Student: The target is a histidine phosphatase family protein from Chloroflexota: MIHKDFICELYFIRHGESESNATPGLASGTNYDAPLTDRGHQQAKLLGQRFRVEGIEFDRIYSSTMIRAIQTTQNMLSDMGDSNRKFDTISELIEQQIPGWRGVPLEEAIPIEIKAYREEKGSDFVGPDGESIREVQRRATSWLEDELIYNRKLCENPQSLKIAIVSHGNTMRSIFHYIMGFDQRLIYKIGVDNTSIFRFIFNAQGWSVVCMNDSAHLKTKSSGTFEIRS

The starting design is an 80-residue minibinder: MFRRIKFVLRMVDSAVRNGDNFSRDDFEFFIELLRRYRPIIARLIRESSGEDREIAESYYRRRKRLYKELLRRKREAEKS

The two are predicted to dock like this:
């Protein structure tokens, strides 16, 4: 089914800082479609500059339909020198939706008792009127399977593809759980920085993990000082 | 405090409405959560006046209703 010379390298990228990330009291995963902050735009441009310097070109580019992911993709492509490049927007890649947390400061929505409970439940935790991570995983990985890794027209050919997928923290965590099969109670314990890169390879031998949470493009160069940006 | 109580009650209300997705142990967690909030809401009532007090009193009634419903859900989960 999968050609022995088929290789698919996947770059999962979290969107840049959004207004909901920067504003105390806005929980992610609501219906509010927050745009990038100025800092978020700059993070995405730094990502694009990094890809350009590293000589990375993508054969396919996918983004969540949420504006912060689209803006991240646009800024990345602009600084890669590819501003006119078209990309697909995918509704299956939107962030975990928890409507009952809409407009709630995170500290107020998740008191210590609920935080411990959520960590114990892992991917099975269900916020008010929301999706569990398990449900997010189903929609995101169904897309991934149909579009890429179980797409016969794609996988039956000897080819090497480099693919960008711009999405969100919890959606990406759900995909990582699908790929790696770790204890589902670790799902909320995976660090996912804005514009960070998670690289995986898929081929006839299955999945390989190349790197996790790589945000090196956000670090200020040292001249006697070292600043970490996320 | 009002927003925190409101959202805790929303979480429990959602769990009650979508009970098939929750275990006996989940309902026990929610029962204990609402037990902890009973004195918090009672204090809020004593310390509030006007519209704020009316809101706090509505939270007390809602908590009481949800608590009874959680007990029912826990018993149903124990039978399955």
């Amino acid at each position: 089914m999968i050609h022995k010379d088929f290789i698919c390298e996947l770059y999962f990228i979290r969107h840049g800082e959004s207004e909901s990330n920067a504003t105390p009291g806005l929980a992610s995963g609501t219906n509010y479609d927050a745009p990038l902050t100025d800092r978020g735009h700059q993070q995405a441009k730094l990502l694009g500059q990094r890809f350009r310097v590293e000589g990375i070109e993508f054969d396919r580019i996918y983004s969540s339909t949420m504006i912060r992911a689209i803006q991240t993709t646009q800024n990345m492509l602009s600084d890669m020198g590819d501003s006119n490049r078209k990309f697909d927007t995918i509704s299956e890649l939107i962030e975990q939706q928890i409507p009952g947390w809409r407009g709630v400061p995170l500290e107020e929505a998740i008191p210590i008792e609920i935080k411990a409970y959520r960590e114990e439940k892992g991917s099975d935790f269900v916020g008010p009127d929301g999706e569990s991570i398990r449900e997010v995983q189903r929609r995101a990985t169904s897309w991934l399977e149909d579009e890429l890794i179980y797409n016969r027209k794609l996988c039956e050919n000897p080819q090497s593809l480099k693919i960008a997928i711009v999405s969100h923290g919890n959606t990406m965590r759900s995909i990582f759980h699908y790929i790696m099969g770790f204890d589902q109670r670790l799902i909320y314990k995976i660090g996912v920085d804005n514009t960070s890169i998670f690289r995986f390879i898929f081929n006839a031998q299955g999945w390989s993990v190349v790197c996790m949470n790589d945000s090196a493009h956000l670090k200020t160069k040292s001249s006697g000082t070292f600043e970490i940006r996320s | 405090m009002f927003r925190r109580i409101k959202f805790v009650l929303r979480m429990v209300d959602s769990a009650v409405r979508n009970g098939d997705n929750f275990s006996r142990d989940d309902f026990e967690f929610f029962i204990e959560l609402l037990r902890r909030y009973r004195p918090i809401i009672a204090r809020l009532i004593r310390e509030s006046s006007g519209e704020d007090r009316e809101i706090a009193e509505s939270y007390y009634r809602r908590r009481k209703r949800l608590y009874k419903e959680l007990l029912r859900r826990k018993r149903e989960a124990e039978k399955s």

Where do they meet?

Tutor: The binder's first helix lays Phe7 against target Val104, and Met11 against target Ile114, Tyr117 and Phe125. Its second helix brings Asp26, Phe29 and Phe30 to Tyr117. Salt bridges reach target Glu108, Glu113, Lys121 and Asp129. All structures and outcomes here are computed, so experiments might disagree.

Student: What happens with binder Ala15 to Asn, Glu51 to Ala and Lys68 to Arg?

Tutor: None of the original residues holds a lasting target contact. The variant is predicted to bind worse. It cannot be placed reliably, leaving the cause unclear.

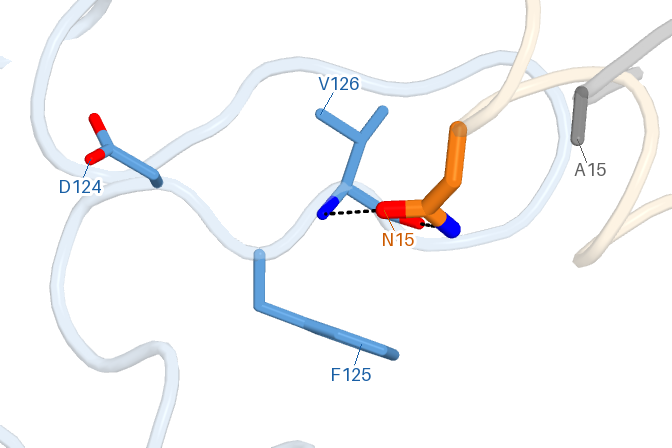
Ala15 to Asn near target Asp124, Phe125 and Val126, with the old side chain gray, the new one orange and target residues blue. Throughout, dashed lines are the polar contacts of just the one model drawn; the discussion ignores those that don't recur across predictions.

Student: And Arg4 to Lys, Asp20 to Glu and Glu69 to Ala?

Tutor: Arg4 rests on target Pro111; the others, in a loop and the third helix, lack steady contacts. This comes out ahead in the prediction and becomes the working design. Contacts at these positions stay the same, so they don't explain the gain.

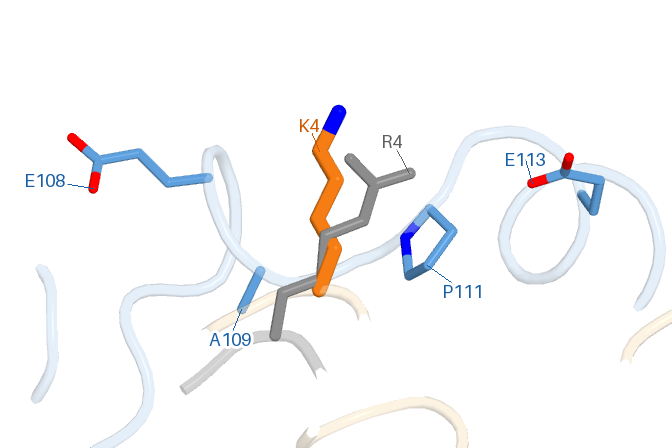
Arg4 to Lys near target Glu108, Pro111 and Glu113.

Student: What about Val8 to Leu?

Tutor: Val8 also meets target Pro111. The change is predicted to be neutral and isn't kept. Leucine additionally reaches target Ile114, but binder Phe7 loses target Trp101, Ile110 and Pro111, so gains and losses may cancel.

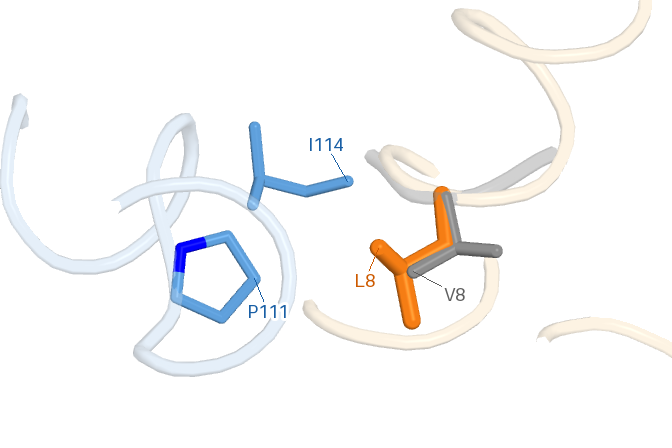
Val8 to Leu beside target Pro111 and Ile114.

Student: Ser14 to Thr, Phe29 to Tyr and Phe30 to Leu?

Tutor: Ser14 touches target Pro128 and hydrogen-bonds to Asp129, while both phenylalanines lean on target Tyr117. Predicted binding is far worse, with no dependable placement. Crowding at position 14 or disturbed aromatic packing could be responsible.

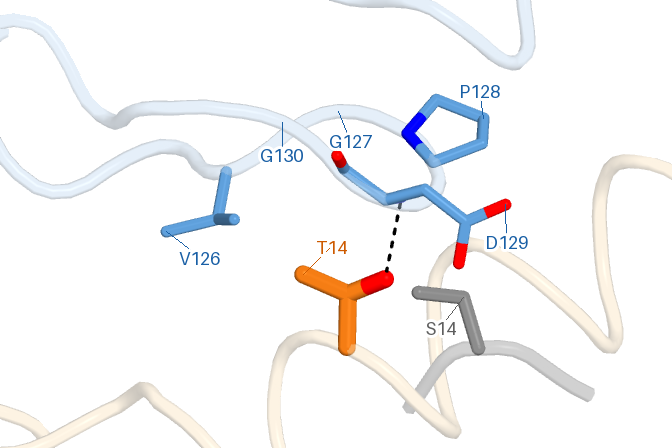
Ser14 to Thr beside target Pro128 and Asp129.

Student: Arg3 to Gln, Phe29 to Tyr and Arg36 to Ala?

Tutor: On the target, Arg3 touches Pro105, Phe29 meets Glu113 and Tyr117, and Arg36 pairs with Glu113. The variant comes out behind in the prediction. Tyr29 hydrogen-bonds to Glu113's backbone, but Gln3 only grazes the target, the salt bridge disappears, and binder Leu33 leaves target Ile114. Those losses may outweigh the new bond.

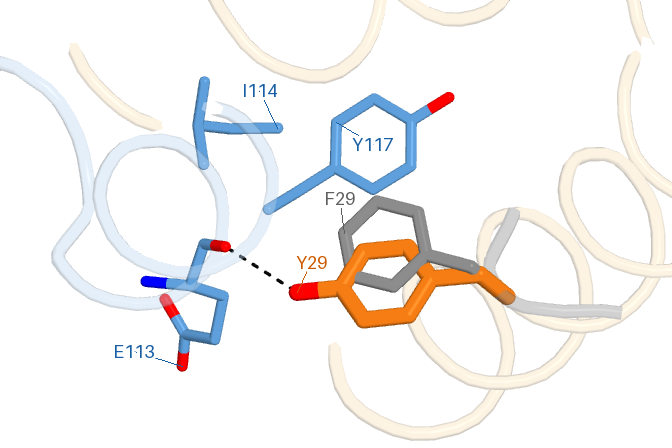
Phe29 to Tyr near target Glu113, Ile114 and Tyr117.

Student: Suppose Phe7, Phe22 and Phe29 each change to Trp?

Tutor: Phe7 nestles among target Trp101, Ile110, Pro111 and Ile114. Phe22 skims target Tyr117 and Val126, and Phe29 meets Glu113 and Tyr117. This is predicted to be strongly deleterious. No convincing complex emerges, perhaps because the larger rings don't all fit.

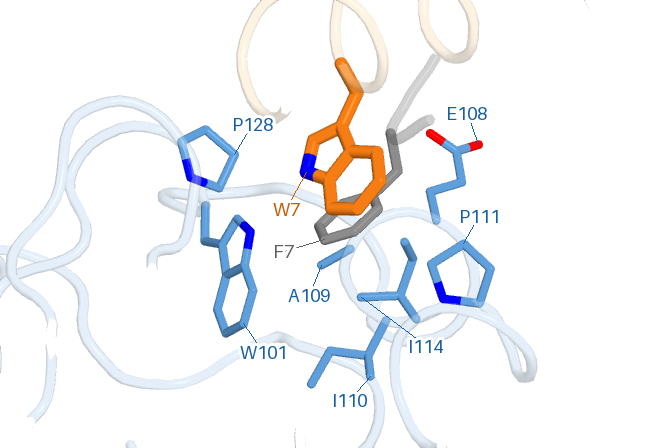
Phe7 to Trp among target Trp101, Ile110, Pro111 and Ile114.

Student: Arg3 to Gln, Val8 to Leu and Met11 to Ile?

Tutor: Arg3 and Val8 touch target prolines, while Met11 lies among target Ile114, Tyr117, Phe125 and Pro128. The variant falls far behind in the prediction, its position uncertain. Leu8 alone is tolerated; branched isoleucine may fit poorly where flexible methionine sits, though Gln3 could contribute.

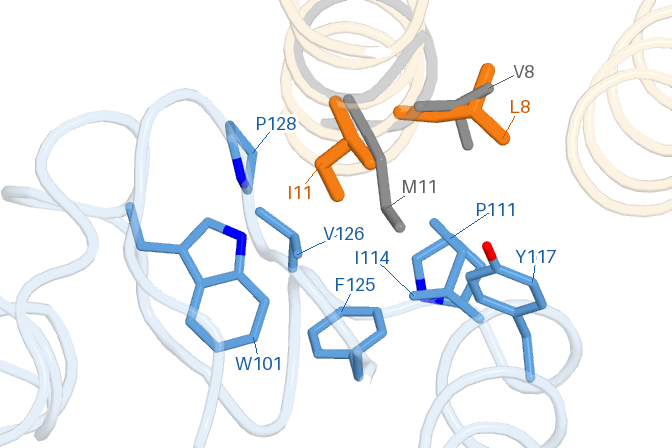
Met11 to Ile and Val8 to Leu, overlaid on the earlier design's pose, near target Pro111, Ile114 and Phe125.

Student: Phe7 to Val, Val8 to Leu and Ala15 to Asn?

Tutor: Phe7 occupies the patch by target Trp101, Val8 touches Pro111, and Ala15 has no steady partner. This is predicted to bind better and becomes the working design. The binder shifts: Val7 meets target Val104, Leu8 loses contact, and Asn15 hydrogen-bonds to target Val126's backbone. Binder Lys4 and Arg10 gain salt bridges to target Glu113 and Asp129, respectively. The smaller valine may permit this seating, but no change can be credited alone.

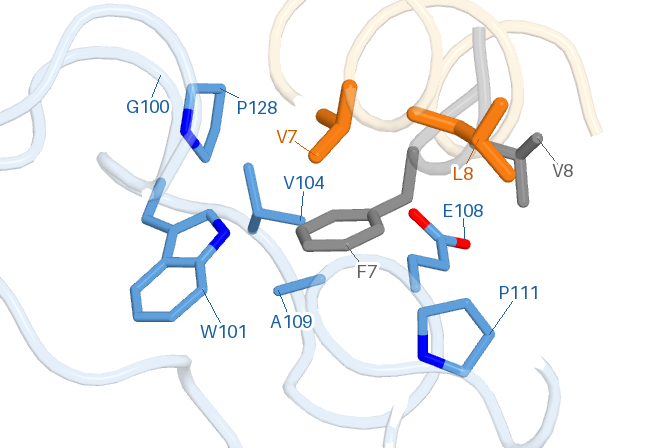
Phe7 to Val and Val8 to Leu near target Trp101, Val104 and Pro111.

Student: How about Arg10 to Lys, Ile31 to Met and Ala77 to Leu?

Tutor: Only Arg10 engages the target, at Pro128 and Asp129. The prediction is about level, so the working design stays. Lysine preserves both contacts, suggesting either positive side chain serves.

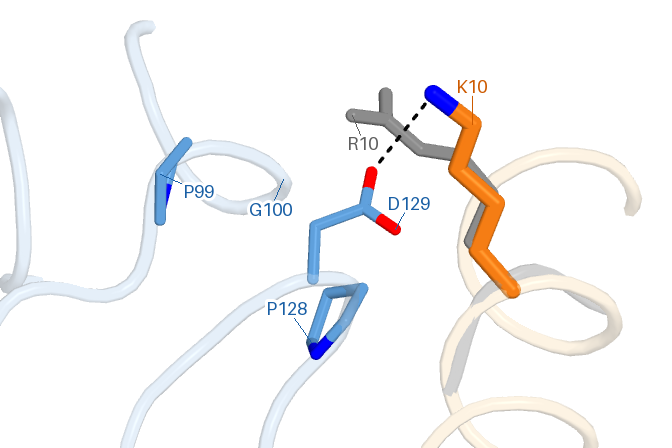
Arg10 to Lys beside target Pro128 and Asp129.

Student: Met11 to Gln, Asn18 to Asp and Tyr37 to Arg?

Tutor: On the target, Met11 contacts Ile114, Phe125 and Pro128, Asn18 brushes Val126, and Tyr37 hydrogen-bonds to Glu113. The combination is predicted to be deleterious. Gln11 bonds to Val126's backbone but loses Ile114 and Pro128, and Asp18 finds no partner. Arg37 pairs with Glu113 while binder Lys4 loses that pairing. Reduced hydrophobic packing is one plausible cost.

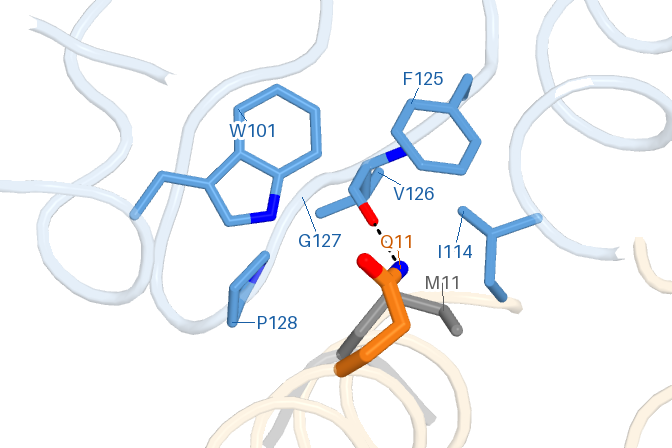
Met11 to Gln near target Ile114, Phe125 and Val126.

Student: Phe30 to Val alone?

Tutor: Phe30 lies against target Tyr117. The variant is predicted to bind far worse and has no trustworthy pose. Valine is probably too short to replace the ring's broad contact.

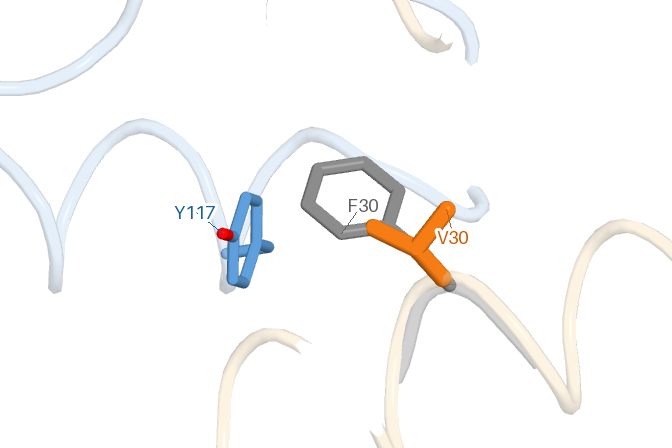
Phe30 to Val beside target Tyr117.

Student: Lys4 to Arg, Phe29 to Leu and Leu33 to Phe?

Tutor: Lys4 meets target Glu108, Pro111 and Glu113; Phe29 covers target Ile114 and Tyr117; Leu33 touches Glu113. This comes out far behind in the prediction, without a clear docking position. Arg4 works in the starting design, so reshaping the second helix's face seems the likelier cause.

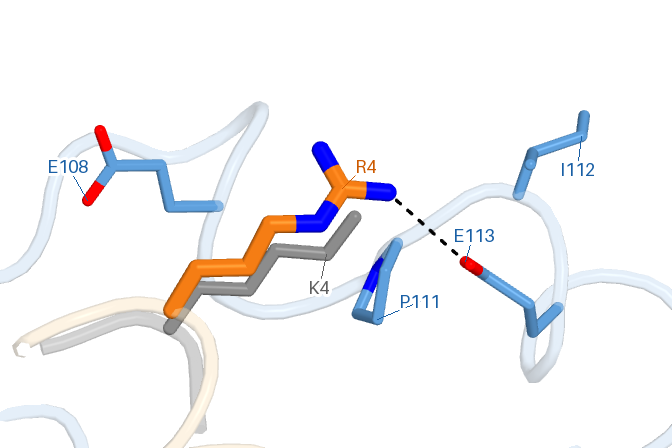
Lys4 to Arg near target Glu108, Pro111 and Glu113.

Student: What does Asn18 to Lys do?

Tutor: Asn18 makes only glancing contact with target Val126. The change is predicted to be beneficial and joins the working design. Lysine lies along Val126, hydrogen-bonds to target Gly130's backbone and forms a salt bridge with target Glu135. Its length apparently carries a positive charge to partners asparagine cannot reach.

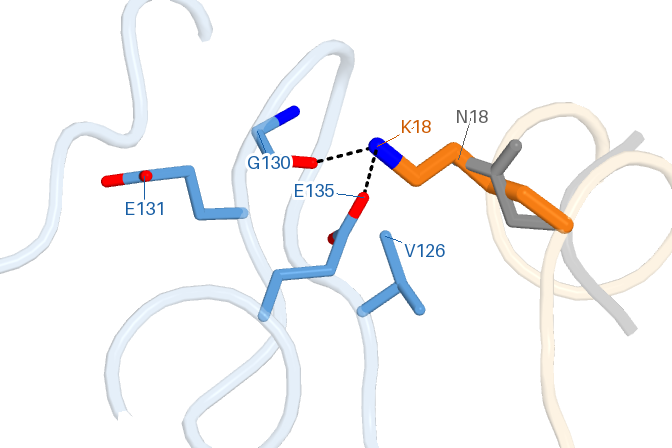
Asn18 to Lys near target Val126, Gly130 and Glu135.

Student: Gly19 to Ala, Arg36 to Glu and Ile55 to Gln?

Tutor: Gly19 grazes target Val126, Arg36 now only brushes target Glu113, and Ile55 is off the interface. Predicted binding is about unchanged, and nothing is kept. Ala19 skims target Asp124 and Val126, while Glu36 has no partner. Position 36 seems to matter little in this pose.

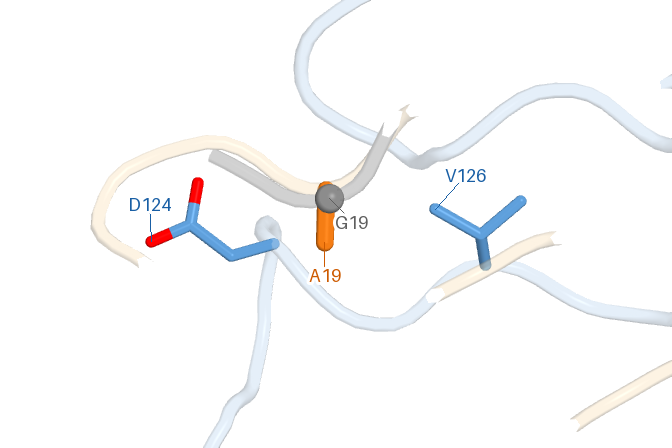
Gly19 to Ala near target Asp124 and Val126.

Student: And Arg10 to Lys by itself?

Tutor: Arg10 still rests on target Pro128 and pairs with Asp129. The change is predicted to be neutral, so arginine stays. Both contacts survive, again suggesting that charge matters more than the tip's shape.

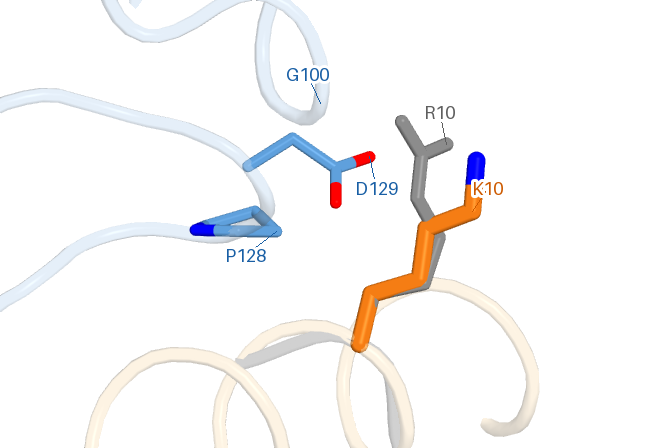
Arg10 to Lys near target Gly100, Pro128 and Asp129.

Student: Ser49 to Arg?

Tutor: Ser49 sits in a loop away from the target. The variant comes out level in the prediction and is set aside. Arginine finds no target partner either, which probably explains the tie.

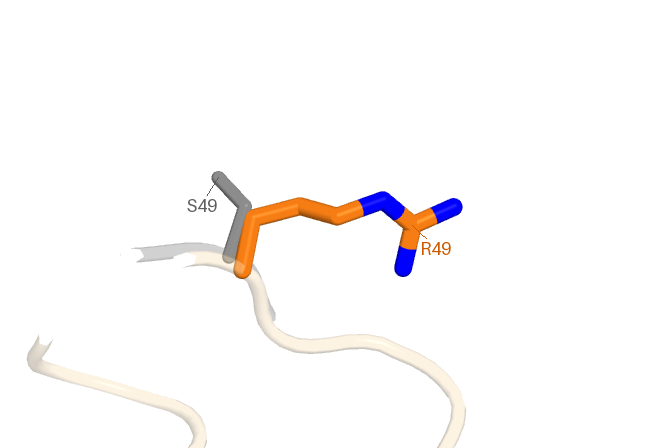
Ser49 to Arg, with no target residue close enough to draw.

Student: Ala42 to Lys, Arg62 to Glu and Lys68 to Arg?

Tutor: All three are helical positions outside the interface. Predicted binding stays much the same, as does the working design. The replacements also appear too distant to engage the target.

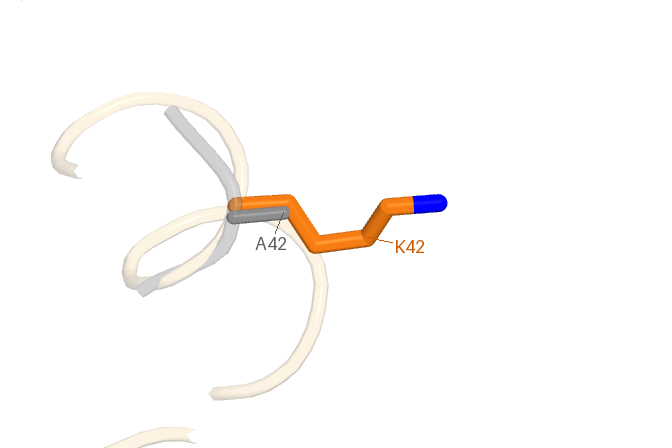
Ala42 to Lys, with no target residue nearby.

Student: Lys68 to Arg alone?

Tutor: Lys68, on the third helix, has no regular target contact. This is predicted to be neutral and isn't adopted. Arginine keeps the charge and adds no contact, so presumably little changes.

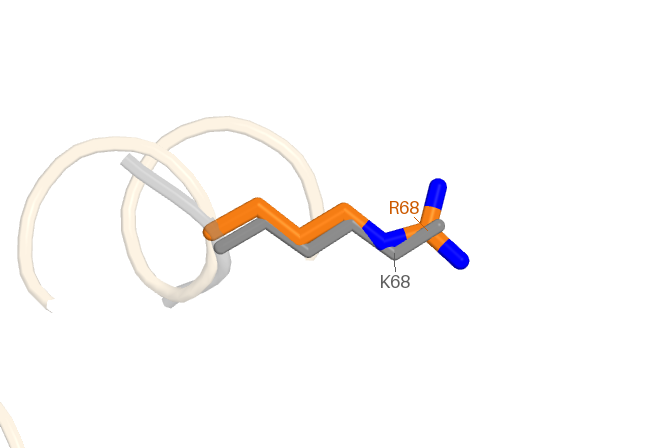
Lys68 to Arg, with no target residue in view.

Student: Which design is best overall?

Tutor: The one carrying Arg4 to Lys, Phe7 to Val, Val8 to Leu, Ala15 to Asn, Asn18 to Lys, Asp20 to Glu and Glu69 to Ala: MFRKIKVLLRMVDSNVRKGENFSRDDFEFFIELLRRYRPIIARLIRESSGEDREIAESYYRRRKRLYKALLRRKREAEKS

It is predicted to bind far better than the start, with a confidently modelled interface. Here Leu8 reaches target Ile114, and Glu20 pairs with target Arg138, although it lies near the like-charged target Asp124.

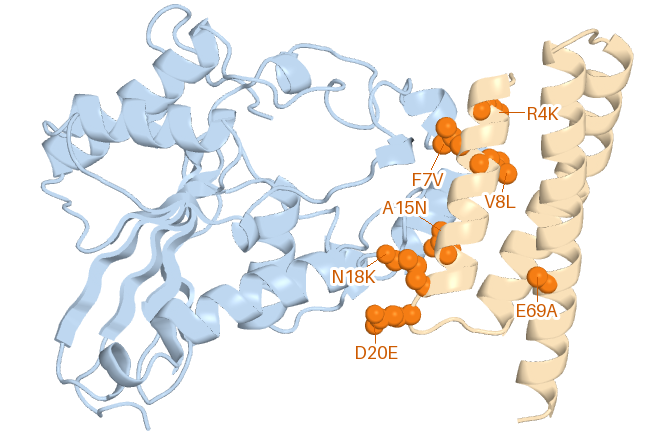
The final complex, with the target pale blue, the binder pale orange and side chains that differ from the start as orange spheres.

Student: What does this target want from a binder?

Tutor: The predictions favor a hydrophobic center: flexible Met11 against target Ile114, Phe125 and Pro128, and aromatic Phe29 and Phe30 against target Tyr117, with the clearest evidence for Phe30. Small Val7 is favored in combination with Leu8 and Asn15.

Around that center, they favor hydrogen bonds from Ser14 and Asn15 to the target loop's backbone, acidic Asp26 facing target Tyr117 and Lys121, and positive side chains at binder positions 3, 4, 10 and 18 facing target Glu108, Glu113, Asp129 and Glu135, respectively. Of these, only Lys18 shows a predicted gain in isolation.

They argue against shrinking Phe30 and, less certainly because those changes come in groups, against branched or polar replacements for Met11 and bulkier rings across the interface. Changes away from the target mostly leave predicted binding where it is.